# Side-chain recognition between a minibinder and a VapC family toxin

Target sequence: MFLVDVNILVYAVNADHERHKATLDWLDGQLNGRGKTVGLPWENLVGFMRIMTNPRIFRRPLTSEKAWDQVDRWLDSSGAWVPTPGPGHRNVLERIMRTERPTVKLVPDAHLVALAIEHGLTIASADTGFAGFSEVRWIDPTRTDP

Starting binder sequence: SRLAKMSGLPEKKLQDFAHDLRILIVTKDGNVDEAMFARAKGLSPIQFFAVKRLAERRLAGLPDDQ

The target was a VapC family toxin of a type II toxin-antitoxin system from Glycomyces, and the binder was a 66-residue minibinder. The site on the target combined helical residues, among them N7, V10, Y11, R19, I51, K105 and D109, with loop residues including D16, H17, E18, R56, I57, F58 and D127. The binder faced it mainly with its second helix.

All structures and binding effects described here were computed rather than measured. Each design was compared with the parent sequence, meaning the best design up to that point.

## K28->E

Binder K28, in the second helix, formed salt bridges with target D109 and D127. Its replacement by glutamate was predicted to impair binding.

The model could not place the edited binder with confidence, so its contacts were unknown. Removing the positive charge from beside these carboxylates probably cost their attraction, and glutamate may have added repulsion. The parent sequence was retained.

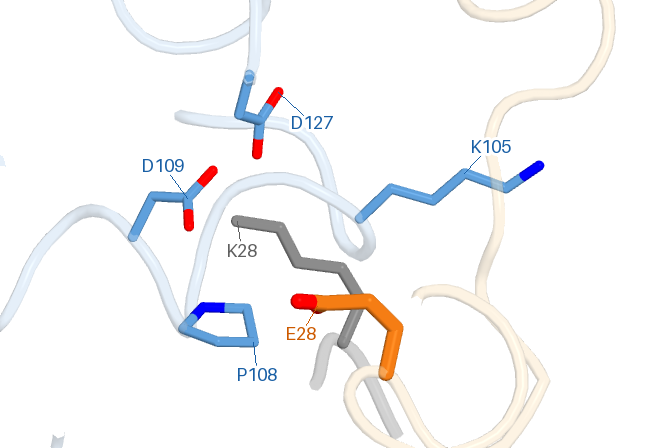
Binder K28->E near target K105, P108, D109 and D127, with the old side chain in gray, the new one in orange and target residues in blue. Only one of the repeated predictions is pictured each time, with dashes for its possible hydrogen bonds; the text goes by what most predictions agree on, which may be fewer bonds.

## R22->M

Binder R22, also in the second helix, only grazed target R56 and I57. Methionine here greatly helped predicted binding.

M22 packed against target I57. Binder H19 also moved onto I57 and hydrogen-bonded to its backbone, giving up a bond to target N14, while binder V26 and R58 lost contacts with the same loop. A neutral, flexible side chain probably suited I57 better, and it removed a positive charge from the vicinity of target R56. This design became the parent sequence.

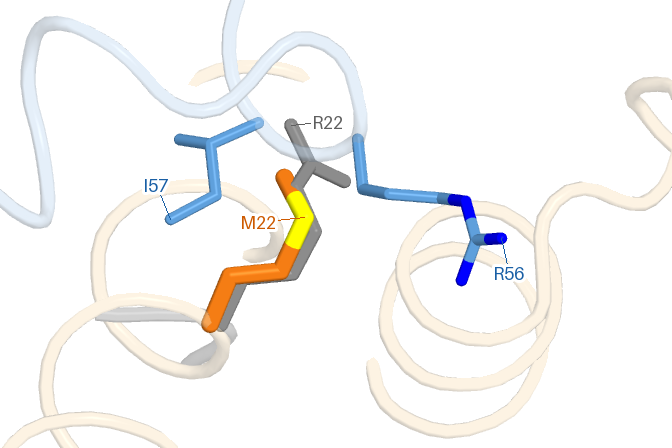
Binder R22->M beside target R56 and I57.

## D33->A

Binder D33 lay in the loop after the second helix and rested against target K105. On this prediction, alanine made binding weaker.

A33 still touched K105, so the contacts alone did not explain the loss. Aspartate may have offered a favorable charge near the lysine or helped to shape the binder's loop. D33 was kept.

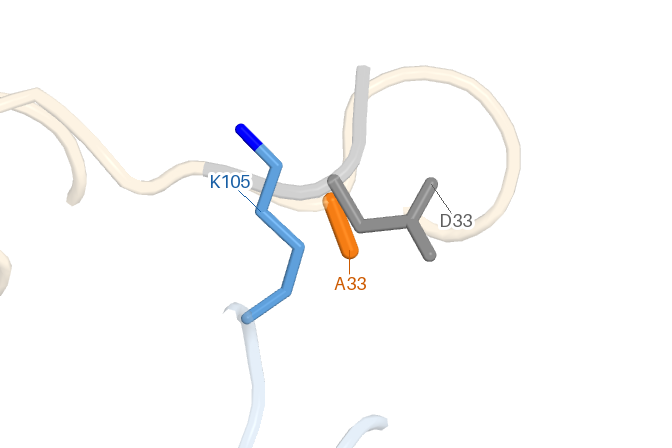
Binder D33->A beside target K105.

## K13->R

Binder K13, early in the second helix, made a salt bridge with target E18. When arginine was introduced, modelled binding stayed about the same.

R13 made only marginal contact with E18. Either the salt bridge contributed little, or the preserved positive charge sufficed without close pairing. The parent sequence was unchanged.

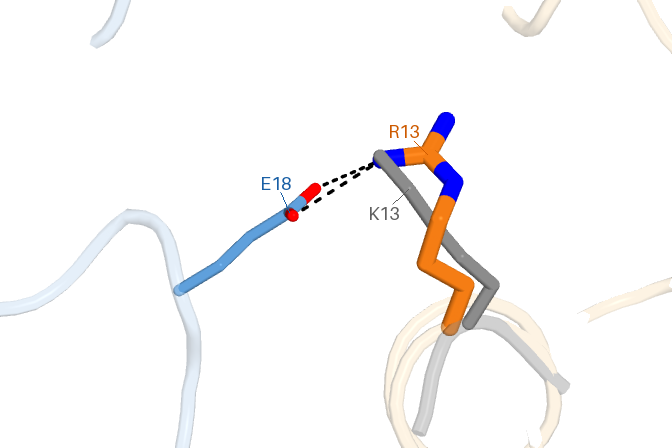
Binder K13->R beside target E18.

## D16->F

Binder D16, in the second helix, packed against target H17 and hydrogen-bonded to the backbone of target E18, despite lying near that residue's negative charge. Following the change to phenylalanine, the predicted complex was far less stable.

F16 lay against target H17 and E18 without the hydrogen bond, and binder K12 lost its bond to the backbone of the target's own D16. A bulky, rigid ring may have been hard to accommodate against this polar loop. The edit was discarded.

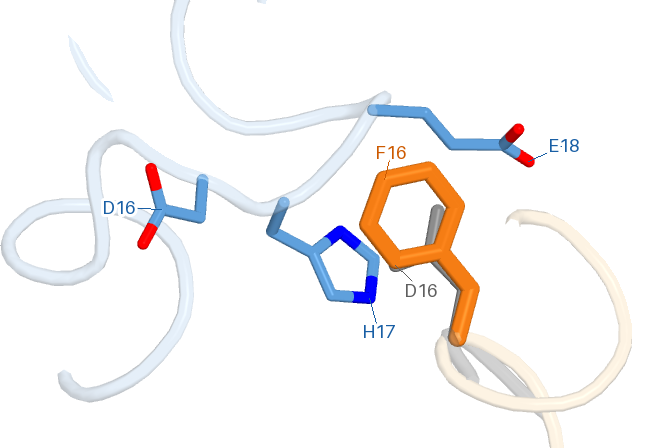
Binder D16->F beside target D16, H17 and E18.

## K28->I

This design exchanged binder K28, the partner of target D109 and D127, for isoleucine. Computed affinity decreased sharply relative to the parent sequence.

I28 packed against target P108, but the salt bridges were gone. Because isoleucine is neutral, the result suggested that losing the lysine was costly even without introducing a repelling charge. K28 stayed.

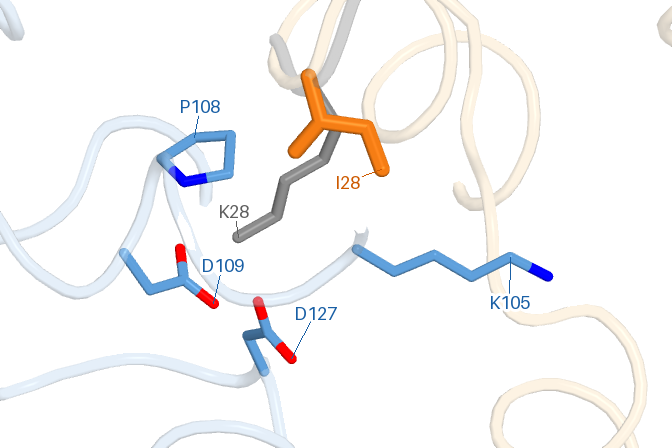
Binder K28->I near target K105, P108, D109 and D127.

## H19->W

Binder H19, in the middle of the second helix, touched target I57 and hydrogen-bonded to its backbone. Tryptophan in its place was predicted to impair binding.

W19 spread across target V10, Y11, N14, H17, I57 and F58 but made no such bond, and binder I23 shifted from target V10 to I57. The indole may have been too large to fit without disturbing its neighbors. Wider contact did not by itself mean a better fit, and the edit was dropped.

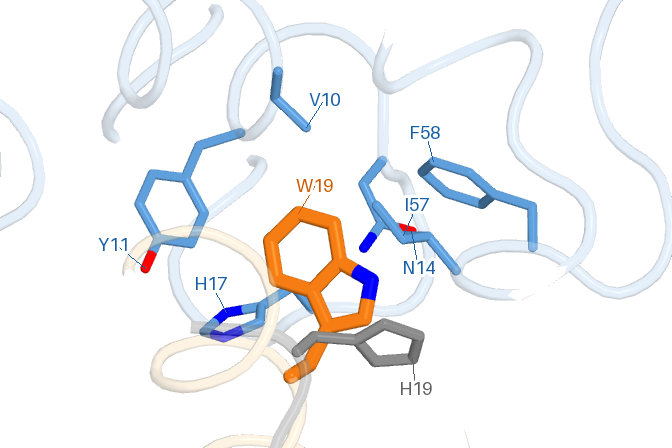
Binder H19->W among target V10, Y11, N14, H17, I57 and F58.

## F17->R + I23->L + K41->Y

In the binder's second helix, F17 had no lasting contact with the target and I23 touched target V10. Binder K41, in the third helix, sat near the like charge of target R19. Together, the edits helped predicted binding.

Binder R17 formed a salt bridge with target E18, although it also approached target R19. L23 nestled among target N7, V10, Y11 and I51, and Y41 lay against target R19. Elsewhere, binder V26 regained target I57 as M22 left it, binder H19 lost its bond to I57, and the backbone of binder D16 bonded to target H17.

Charge pairing, fuller packing and relief of repulsion were all plausible contributions, but none could be credited separately. All three edits entered the parent sequence.

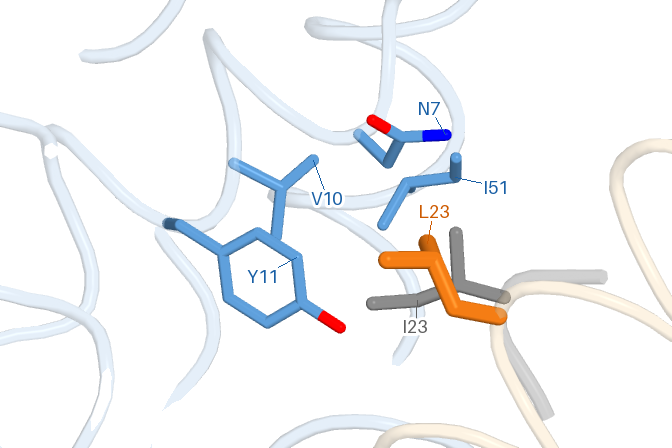
Binder I23->L among target N7, V10, Y11 and I51.

## K28->G

Binder K28 still bridged target D109 and D127 in the new parent sequence. On this prediction, glycine made binding much weaker.

G28 scarcely reached target P108, and a new contact between binder V26 and target I51 did not compensate. Glycine can also destabilize a helix, but the loss of the positive side chain was common to every replacement here and was the likeliest cause. Lysine was retained.

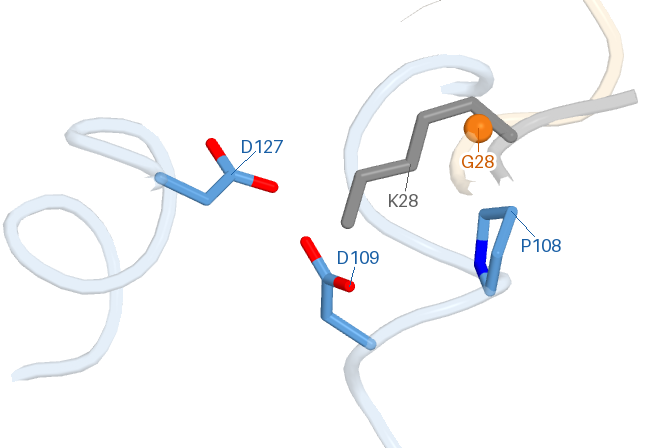
Binder K28->G near target P108, D109 and D127.

## H19->F

Binder H19 now packed against target H17 and F58, with no hydrogen bond to the target. When phenylalanine was introduced, modelled binding improved.

F19 kept those neighbors and added target V10, Y11 and I57. Its nonpolar ring probably matched this largely hydrophobic and aromatic patch better than histidine, without the bulk of tryptophan, although tryptophan had been tried in an earlier parent sequence. The edit was carried forward.

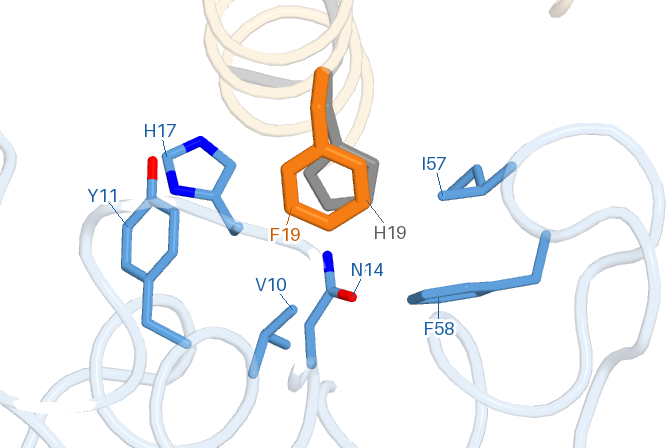
Binder H19->F among target V10, Y11, N14, H17, I57 and F58.

## L23->R

Binder L23 sat against target N7, V10, Y11 and I51. Following the change to arginine, the predicted complex was less stable.

R23 still touched N7, V10 and I51, and it hydrogen-bonded to Y11. Binder M22 and T27 gained packing, while binder Y41 lost a hydrogen bond to target R19. The cost of placing a charge among mostly nonpolar groups, with no acidic partner, probably outweighed the gains. L23 remained.

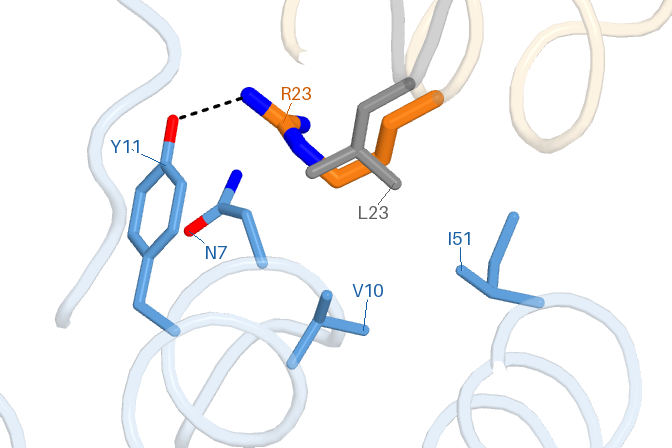
Binder L23->R among target N7, V10, Y11 and I51.

## M36->E

Binder M36, in the third helix, just brushed target T128. With glutamate, computed affinity roughly matched that of the parent sequence.

E36 formed a hydrogen bond with T128. Such a bond at the edge of an interface may do little more than replace one to water. The edit was not adopted.

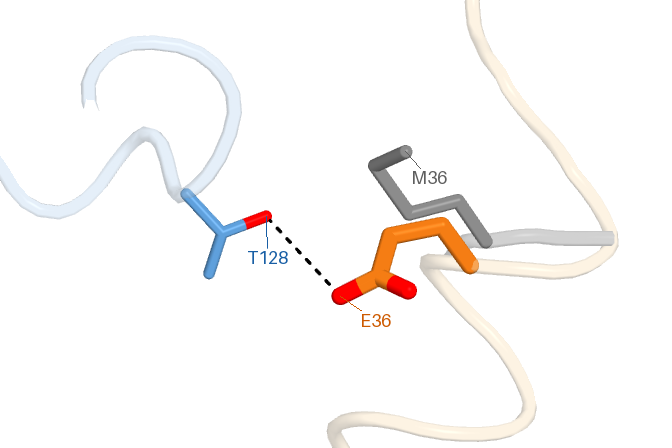
Binder M36->E beside target T128.

## L24->Q

Binder L24, in the second helix, leaned on target D127. Glutamine was predicted to leave binding essentially unmoved.

Q24 had no persistent contact with the target, which suggested that leucine had gained little from touching a charged residue. The parent sequence stood.

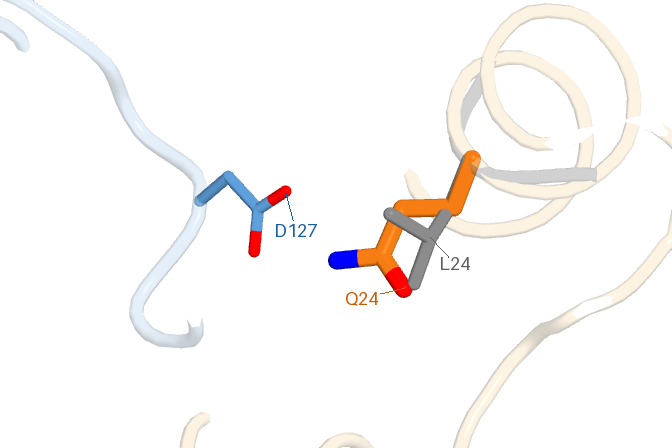
Binder L24->Q beside target D127.

## R17->H + L23->I + P63->D

Binder R17 paired with target E18 near target R19, and binder L23 touched target N7, V10, Y11 and I51. Binder P63, in the terminal loop, made no regular contact. In combination, the edits hurt predicted binding.

The binder's new H17 hardly reached target E18, its I23 packed against target I51 and I57, and its D63 stayed clear. Binder D20 and R58 gained contacts, while V26 and Y41 lost packing. The missing salt bridge or the altered fit of a beta-branched side chain could have been responsible, but the effects were not separable. None of the edits was kept.

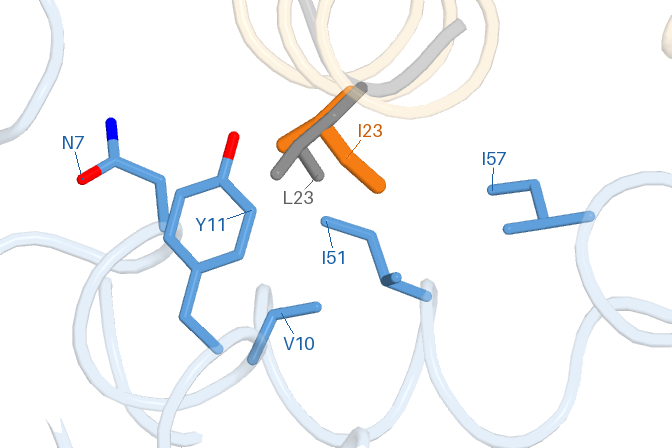
Binder L23->I among target N7, V10, Y11, I51 and I57.

## R58->Y

Binder R58, in the fourth helix, lay at the fringe of target R56. On this prediction, tyrosine made binding weaker.

Y58 was just as peripheral. Binder F19 lost contact with target I57, while binder M22 gained it and binder K28 packed against target D127. These small shifts gave no clear explanation. R58 was retained.

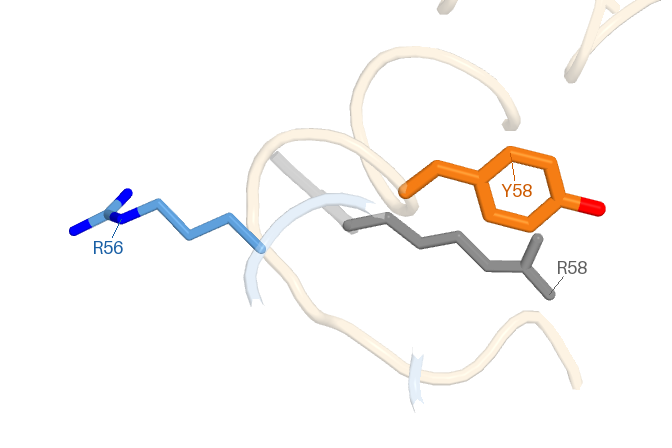
Binder R58->Y beside target R56.

## D16->L

Binder D16 packed against target H17 and E18 and hydrogen-bonded to both, still close to the charge of E18. When leucine was introduced, modelled binding stayed about the same.

L16 kept the packing but not the bonds, and binder K12 again lost its bond to the backbone of target D16. Relief of repulsion may have offset these losses. Phenylalanine had caused similar losses in an earlier parent sequence, so its heavy penalty more likely reflected size or shape. The edit was not carried forward.

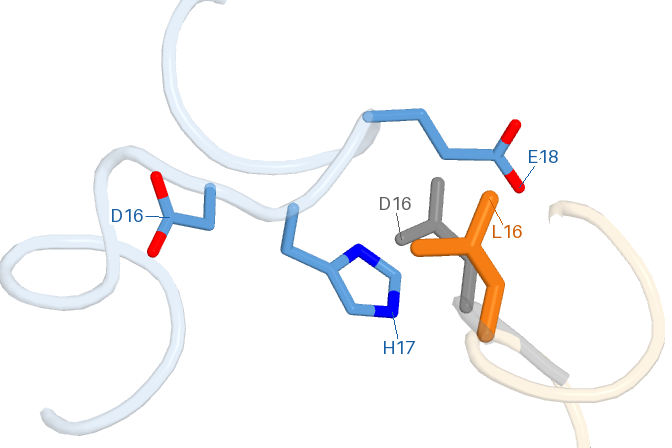
Binder D16->L beside target D16, H17 and E18.

## The final design

The best design overall carried F17->R + H19->F + R22->M + I23->L + K41->Y. It was predicted to bind far better than the starting binder, and its interface was modelled with confidence.

Final binder sequence: SRLAKMSGLPEKKLQDRAFDLMLLIVTKDGNVDEAMFARAYGLSPIQFFAVKRLAERRLAGLPDDQ

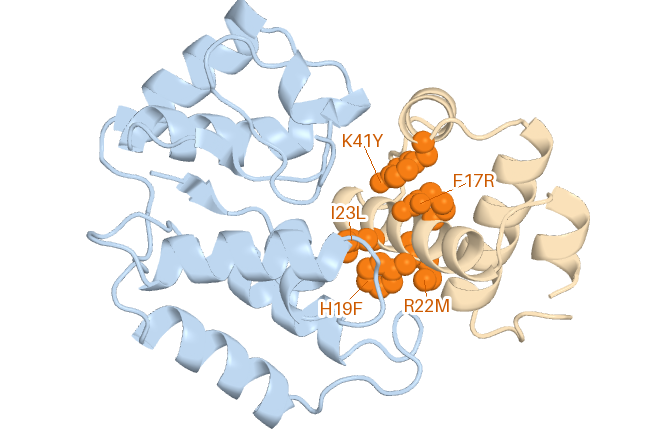
The final complex, with the target in pale blue, the binder in pale orange and the side chains that differ from the start as orange spheres.

## What the target wanted from a binder

The predictions favored a second helix with a nonpolar center and charged flanks. The clearest requirement was binder K28, opposite target D109 and D127, where acidic, hydrophobic and minimal replacements all fared worse. At the center, they favored phenylalanine at binder position 19 and leucine at 23, against the patch formed by target V10, Y11, I51, I57 and F58. Methionine was much preferred to arginine at binder position 22, although its own contact with I57 did not persist.

Around this core, binder D20 hydrogen-bonded to target Y11 and H17, but was never varied. Binder R17 paired with target E18 and binder Y41 met target R19, though their support came only from combined edits. Binder positions 13, 24 and 36 tolerated the replacements tried, as position 16 tolerated leucine.

The predictions argued against phenylalanine at binder position 16, tryptophan at 19 and arginine at 22 or 23. They also favored keeping binder D33 and R58 over alanine and tyrosine, respectively, for reasons the contacts did not reveal.